The target is a glycine zipper family protein from Parabacteroides, or possibly one domain of it. Its site combines helices, which carry both hydrophobic and charged side chains, with neighboring loops.

Target sequence: MKKSYYLLTSLLITAILFSCQSIFDQESKVSNNPQDYIGQLHNEGMDYILNEIIKLPKTKSGTKFFDIQYIKKTTISFMKKKELLNKQITKSAYNDTFPDSLNFSDVPISNLQKDYLIRLIDILTVPKEADIKTVTNNIIELENEILQNNNLGENECFPILCGCSVARYSAIYWNENLEKWRVNILGINKSQQKTITTKSGDPEEGFWDGVWDIAKEDAIGAALGALGGAGIGGIGAGPGAIGGGCIASGTEAAHKIF

The binder is a 125-residue nanobody (VHH), which starts as: QVQLQESGGGLVQAGGSLRLSCAASGRTFIVKVMGWFRQAPGKEREFVATIKWKDGSTYYTDSVKGRFTISRDNAKNTVYLQMNSLKPDDTAVYYCAASLYSGGVYFSENLYFYWGQGTQVTVSS

The two are predicted to dock like this:
Amino acid sequence: MKKSYYLLTSLLITAILFSCQSIFDQESKVSNNPQDYIGQLHNEGMDYILNEIIKLPKTKSGTKFFDIQYIKKTTISFMKKKELLNKQITKSAYNDTFPDSLNFSDVPISNLQKDYLIRLIDILTVPKEADIKTVTNNIIELENEILQNNNLGENECFPILCGCSVARYSAIYWNENLEKWRVNILGINKSQQKTITTKSGDPEEGFWDGVWDIAKEDAIGAALGALGGAGIGGIGAGPGAIGGGCIASGTEAAHKIF
Amino acid sequence: QVQLQESGGGLVQAGGSLRLSCAASGRTFIVKVMGWFRQAPGKEREFVATIKWKDGSTYYTDSVKGRFTISRDNAKNTVYLQMNSLKPDDTAVYYCAASLYSGGVYFSENLYFYWGQGTQVTVSS
């Protein structure tokens, strides 16, 4: 074999590997969102809640049954385990699922904050085959725009940045874990999902549509939770975002599965 | 980019009935909740009724329970408010509103992202 043949084949292999690495680097954006940790804790909270659901006894039909009060209680348990609640708020939370500041009935949200949340929902409103990386990169671009908006103060940005963080992490989590939730909750194979969704009468609510719908609820729940938690006597904007996101996520996941 | 248009307002005698309609257009598939608010002269806008798009669950303010019924027509992307046994205190501008969030309490106007222009309802004694 001549040296020129080996050199030519080596150069081709190197060029292929370099091109693949270059494409991968260009497709993945790095978030500058200072609230990125909120989305990480959201996903940890979802895993915690699923592990608690798995412990529940089965009904006679083989399903696990729980309601929104169980999701709220389990969310509080996660937040205590992560030391996200102070001792005084923790005692109040034992008597109620959440403080009144998290019921979202009187959240002080501005029109500019609503406009950004609408744009976030638009990014999550995608075809079934949409690439997770494309969606998360578009959310990162929105985060950068929010951070560069000189008309927004830090407190005004915080809830919408929490919403964006939770949206990115939630979309990834549910893309990877929604089927795991279905199997453990229903005790059935995944071929029966379509029968349940056609009973609801909306064929656009397939498995992948469920992922994007949950991510939308989680994003808004996190933003509203941050606003409610930041109020006087509240649990804090960060804890509020985590609690609001986790409750929205568990509630909407249950709606998609049942 | 959701547009809401109310219709069906007008003048009616006390004890009478009206049916308000709210037609939604544009990106209506993102709407999770629709509702009605009203604002009487010199008063703040207040919640009247709301309906969840997915499961049809409804909520009413106490002063209209048993008299008003909110309903939807999925094919027409339209929400209705059937108002019976109308009282002079029901006189207000009625606003249709839409929310993108389904997991909260629907009494606060802050949770509604899109609003119509309003339609006048006047109940004479």
């Amino acid at each position: 074999m001549k040296k020129s043949y080996y050199l030519l084949t080596s150069l081709l292999i190197t060029a292929i590997l370099f091109s693949c690495q270059s494409i991968f680097d260009q497709e993945s954006k790095v978030s500058n969102n200072p609230q990125d940790y909120i989305g990480q804790l959201h996903n940890e909270g979802m895993d915690y809640i699923l592990n608690e659901i798995i412990k529940l006894p089965k009904t006679k039909s083989g399903t696990k049954f729980f309601d929104i009060q169980y999701i709220k209680k389990t969310t509080i348990s996660f937040m205590k385990k992560k030391e996200l609640l102070n001792k005084q708020i923790t005692k109040s939370a034992y008597n109620d699922t959440f403080p009144d500041s998290l019921n979202f009935s009187d959240v002080p949200i501005s029109n500019l904050q609503k406009d950004y949340l609408i744009r976030l929902i638009d990014i999550l409103t995608v075809p079934k085959e949409a690439d997770i990386k494309t969606v998360t990169n578009n959310i990162i671009e929105l985060e950068n725009e929010i951070l560069q908006n000189n008309n927004l103060g830090e407190n005004e940005c915080f809830p919408i940045l929490c919403g964006c963080s939770v949206a990115r992490y939630s979309a990834i989590y549910w893309n990877e874990n929604l089927e795991k939730w279905r199997v453990n909750i229903l005790g059935i194979n995944k071929s029966q999902q379509k029968t349940i969704t056609t009973k609801s009468g909306d064929p656009e609510e397939g498995f992948w549509d469920g992922v994007w719908d949950i991510a939308k609820e989680d994003a808004i729940g996190a933003a509203l939770g941050a606003l409610g938690g930041a109020g006087i006597g509240g649990i804090g904007a960060g804890p509020g975002a985590i609690g609001g996101g986790c409750i929205a996520s568990g509630t909407e996941a249950a709606h998609k599965i049942f | 980019q959701v547009q809401l248009q109310e219709s069906g307002g007008g003048l009616v005698q006390a004890g009478g009935s009206l049916r308000l309609s709210c037609a939604a257009s544009g990106r209506t598939f993102i709407v999770k909740v629709m509702g009605w608010f009203r604002q009487a002269p010199g008063k703040e806008r207040e919640f009247v009724a709301t309906i969840k798009w997915k499961d049809g669950s409804t909520y009413y303010t106490d002063s209209v329970k048993g008299r008003f019924t909110i309903s939807r027509d999925n094919a027409k992307n339209t929400v209705y408010l059937q108002m019976n046994s109308l009282k002079p205190d029901d006189t207000a501008v009625y606003y249709c509103a839409a929310s993108l969030y389904s997991g909260g309490v629907y009494f606060s106007e802050n949770l509604y992202f899109y609003w119509g222009q309003g339609t006048q309802v006047t109940v004479s004694s």

All structures and binding outcomes here come from prediction, and none has been measured. Numbering runs sequentially along each chain rather than following an antibody scheme.

In the starting model, the binder's CDR3 lies across the target helices bearing I118 and L224 and reaches the loop around S105. CDR1 sits by target D122 and T125, and CDR2 by target E252.

The first design is L100G+F113P, in CDR3. Binder L100 rests on target I118 and I121, and binder F113 on target K114, L117 and I118. Our calculations indicate that the pair strongly disfavors complex formation compared with the start. No reliable pose emerges. Lost hydrophobic bulk and an altered loop backbone are both plausible causes.

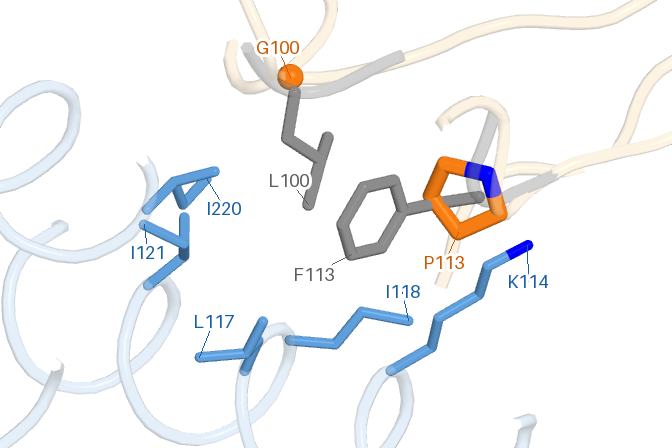
L100G+F113P laid onto the earlier pose near target K114, L117, I118 and I121, with old side chains gray, new ones orange and target residues blue. Each close-up shows one of several predicted models, with close polar atoms joined by dashes; the discussion ignores those that don't recur across predictions.

In K32Y+S108T, the CDR1 lysine being replaced only grazes target D213 and E217, while the CDR3 serine hydrogen-bonds to the backbone of target S105. The predicted effect on binding is unfavorable. The binder cannot be placed with confidence, but removing a positive charge near acidic residues, or adding a methyl group beside the loop, could be responsible.

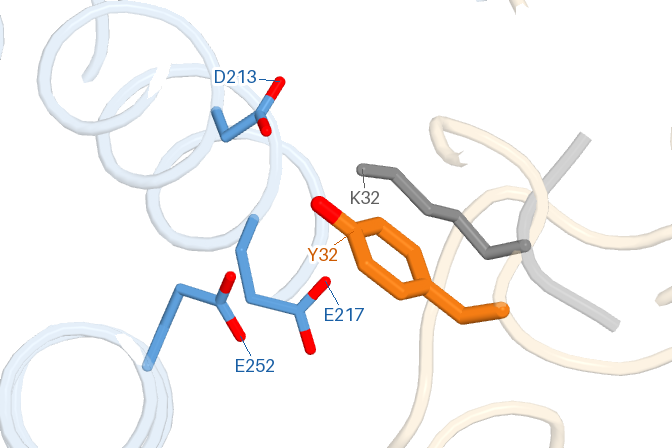
K32Y with target D213, E217 and E252.

R27Y+S108I+Y114N changes a CDR1 arginine salt-bridged to target D122, the same serine, and a CDR3 tyrosine lying against target I118. After these replacements, the predicted affinity is much lower than at the start. The pose is uncertain. Each replacement removes the chemistry behind an existing contact, so any of them may contribute.

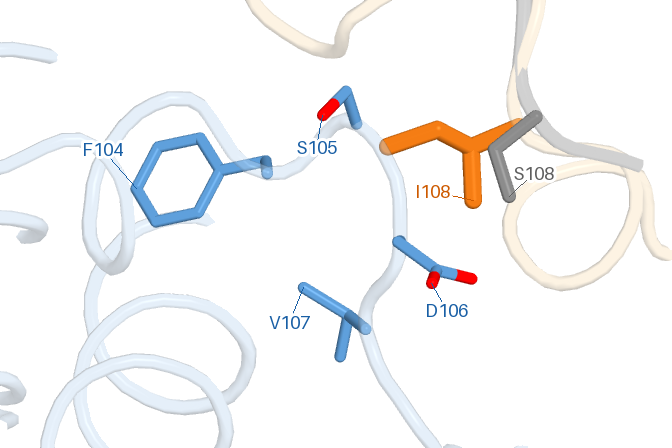
S108I laid onto the earlier pose beside target F104, S105, D106 and V107.

R27S+Y101V again replaces the partner of target D122, along with a CDR3 tyrosine that covers target I220, G221 and L224. The calculations indicate that this strongly disfavors the complex. They give no dependable pose; valine is probably too short to cover the patch, and serine cannot form the salt bridge.

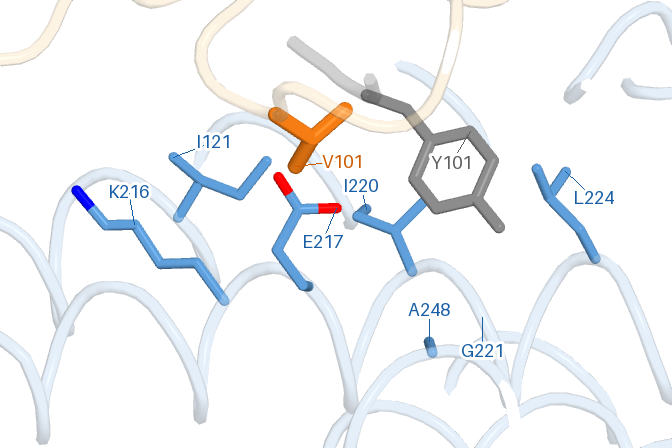
Y101V with target E217, I220, G221 and L224.

Y101Q changes that tyrosine alone, at the same helical patch. The prediction against the starting design is highly unfavorable, and no clear binding mode appears. Since target G221 has no side chain, it likely leaves a shallow hydrophobic surface that suits a flat ring better than a flexible, polar amide.

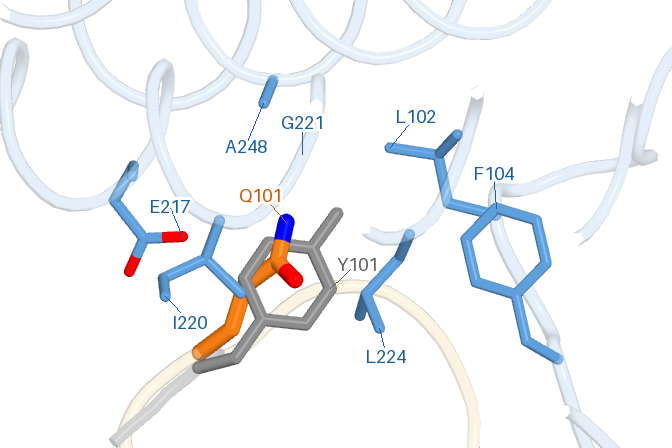
Y101Q with target F104, I220, G221 and L224.

S102R+Y112Q alters CDR3 where the serine hydrogen-bonds to target E217 through side chain and backbone, and the tyrosine's backbone bonds to target K114. With both replacements, the computed affinity falls far below that of the start. The model settles on no firm pose. Arginine could pair with glutamate in principle, but may be too long for the serine's place, though its effect is not isolated here.

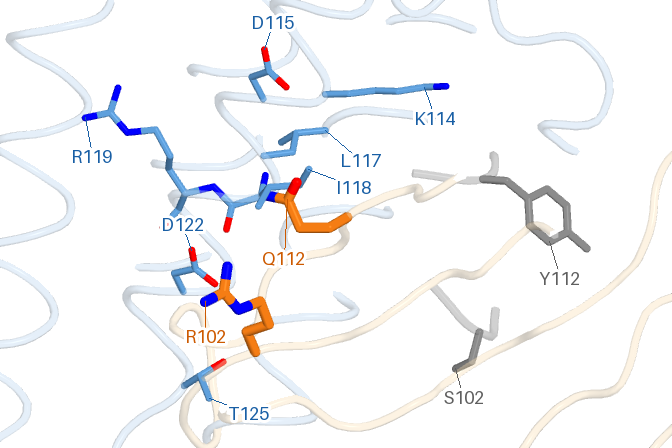
S102R+Y112Q laid onto the earlier pose near target K114, D115, I118 and D122.

F113Y adds a hydroxyl to the binder ring that sits against target K114, L117 and I118. By our calculations, it strongly disfavors complex formation, so the start remains the best design so far. The new contacts are unresolved. The ring probably occupies a snug, nonpolar space with no room or partner for a hydroxyl.

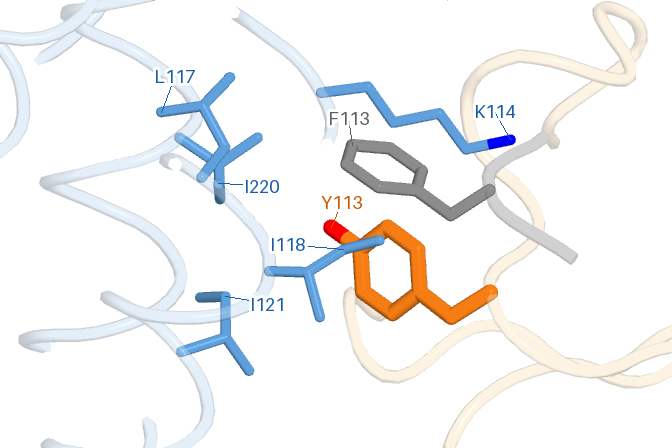
F113Y with target K114, L117, I118 and I121.

F29R+G103F replaces a CDR1 phenylalanine touching target T125 and a CDR3 glycine that just brushes target E217. The modelled effect is favorable, and both replacements are carried forward. Binder R29 still meets target T125, and binder F103 now lies against target F104 and A248, although binder Y101 loses contact with target G221. The added hydrophobic packing is the likelier explanation, but neither replacement is tested alone.

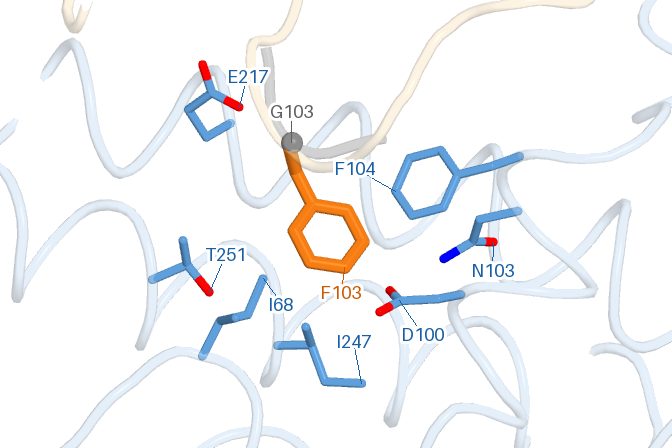
G103F with target F104, E217, I247 and T251.

K54R changes a CDR2 lysine that, in the best design so far, sits near the like charge of target K256. After K54R, the predicted affinity is higher, and the replacement is kept. The arginine forms a salt bridge with target E252, as the lysine did in the starting model, and leans on target H255. Its longer reach and flat charged group probably let it engage both. Elsewhere, binder R27 and F103 gain contact with target T125 and I220 respectively, while binder L100 leaves target I118.

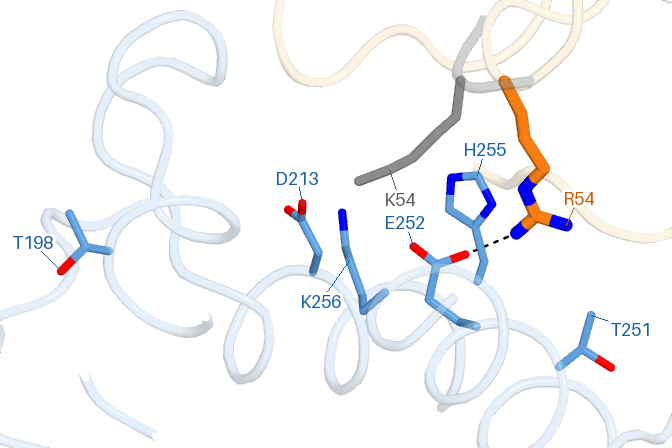
K54R with target E252, H255 and K256.

L111M replaces a CDR3 leucine that now only skims target K114 and the loop from F104 to V107. The calculations indicate that it disfavors the complex relative to the best design so far, and it is set aside. Methionine fits against target S105, D106, V107 and L224, and binder Y101 gains packing. However, binder F103 trades target I220 and G221 for T251, and binder N110 loses its hydrogen bond to target D106. These shifts may outweigh the local gain.

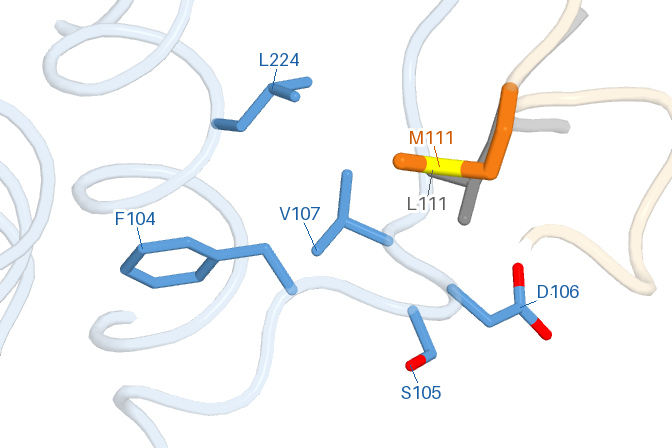
L111M with target S105, D106, V107 and L224.

N110Q+L111W changes the same leucine and the adjacent asparagine, which hydrogen-bonds to target D106 and, through its backbone, to target K114. The predicted result is strongly unfavorable. There is no trustworthy pose to inspect, but enlarging both neighbors may crowd the target loop.

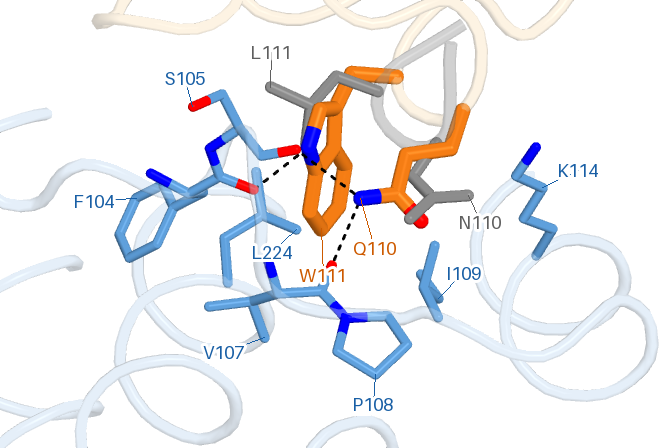
N110Q+L111W with target S105, V107, K114 and L224.

S99I+L111M pairs the methionine replacement at that lightly touching leucine with a change to a CDR3 serine that has no consistent target contact. After both, the expected affinity is higher, and this becomes the best design so far. Binder M111 nestles against target D106, V107 and L224, binder N110 again loses target D106, and binder I99 makes no lasting contact. Because L111M alone fared worse on the same background, S99I makes the difference. The contacts do not explain why; it may help shape CDR3 from within.

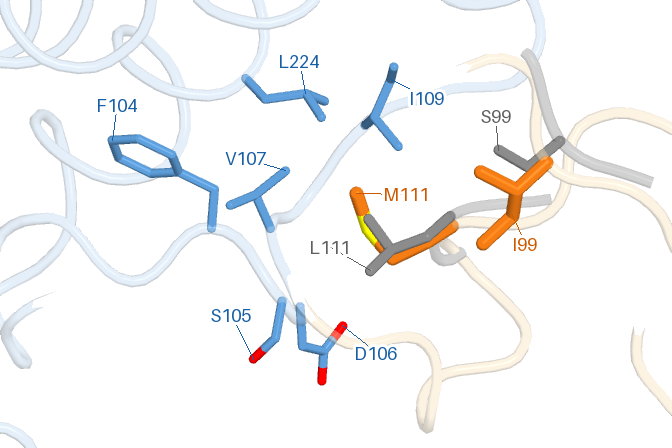
S99I+L111M with target D106, V107, I109 and L224.

R54E+Y101F+S108G spans CDR2 and CDR3. The arginine engages target E252 and H255, the tyrosine covers target I220 and L224, and the serine now touches and hydrogen-bonds to target D106. Our calculations indicate that the combination strongly disfavors binding, so it is dropped. Binder E54 pairs with target K256 but lies near the like charge of target E252. Binder F101 retains the ring's packing, G108 scarcely reaches target S105, and binder F103 shifts its contacts. Charge repulsion and a looser hold on the loop are plausible causes that this design cannot separate.

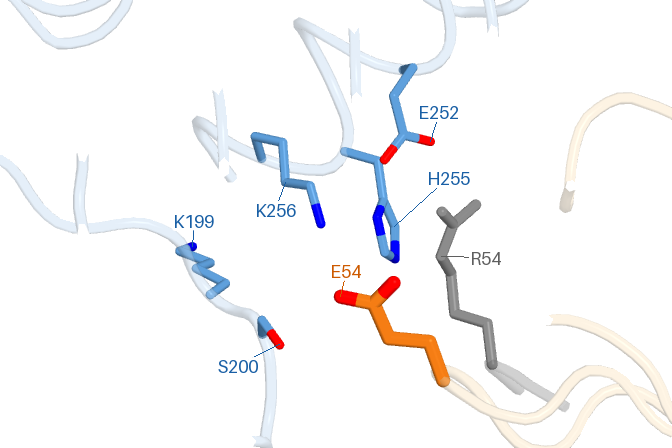
R54E with target E252, H255 and K256.

G104S+E109D+Y112A lies wholly in CDR3. Neither the glycine nor the glutamate has a stable target contact, while the tyrosine bonds to target K114 through its backbone. The computed effect is favorable, and all three are kept. Binder S104 touches target F104 and hydrogen-bonds to target S105, binder A112 preserves the backbone bond, and binder D109 remains unengaged. Binder Y101 and Y106 also gain hydrogen bonds to target F104 and S105 respectively. A closer fit to this loop probably helps, though no single replacement can be credited.

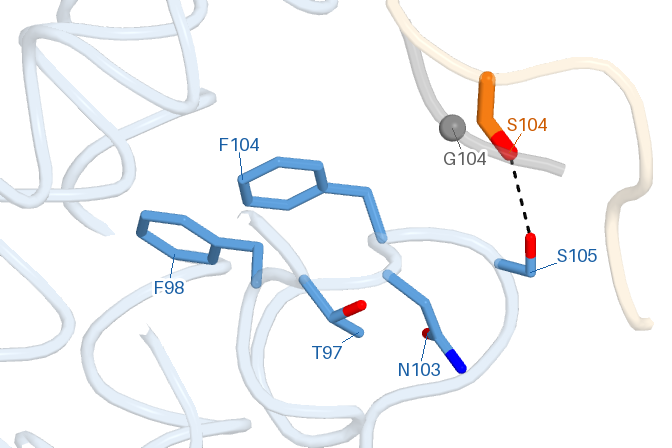
G104S with target N103, F104 and S105.

Y101W+F113E replaces the tyrosine, which covers target I220 and L224 and bonds to the backbone of target F104, and the phenylalanine against target K114, L117 and I118. After these replacements, the modelled affinity is far lower than for the best design so far. No convincing pose results. Tryptophan may be too large, and glutamate likely suits a hydrophobic patch poorly, even with a lysine nearby.

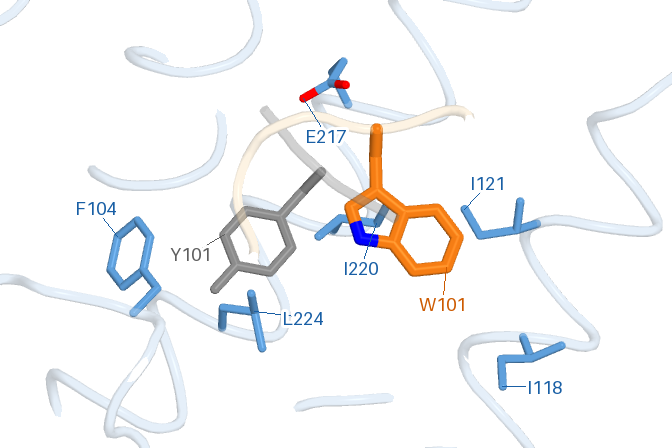
Y101W with target F104, I220 and L224.

The best design overall is F29R+K54R+S99I+G103F+G104S+E109D+L111M+Y112A. It has a confidently modelled interface and is predicted to bind far better than the start.

Final sequence: QVQLQESGGGLVQAGGSLRLSCAASGRTRIVKVMGWFRQAPGKEREFVATIKWRDGSTYYTDSVKGRFTISRDNAKNTVYLQMNSLKPDDTAVYYCAAILYSFSVYFSDNMAFYWGQGTQVTVSS

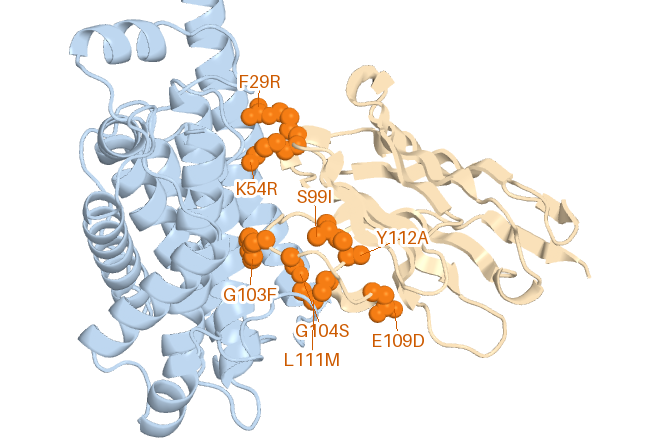
The whole final complex, with the target pale blue, the binder pale orange and side chains that differ from the start as orange spheres.

Against this target, the predictions favor an aromatic core in CDR3: Y101 on target I220 and L224, F103 between target F104, I220 and A248, and F113 on target K114, L117 and I118. Around it they favor small hydrogen-bonding side chains, with binder S102 at target E217 and binder S104, S108 and N110 along the target loop, although that evidence comes from combined replacements. Binder position 112 contributes through its backbone, so alanine suffices, while M111 is favored only in the company of I99. At the edges, the preferred design pairs binder R54, R27 and K32 with target E252, D122 and D213 respectively.

The clearest things to avoid, according to the predictions, are trading the ring at binder position 101 for a polar chain and adding even a hydroxyl at 113. Designs with an acid at 54, or with bulkier side chains at 102, 108 or 110, are also disfavored, though each carries other replacements that may share the blame.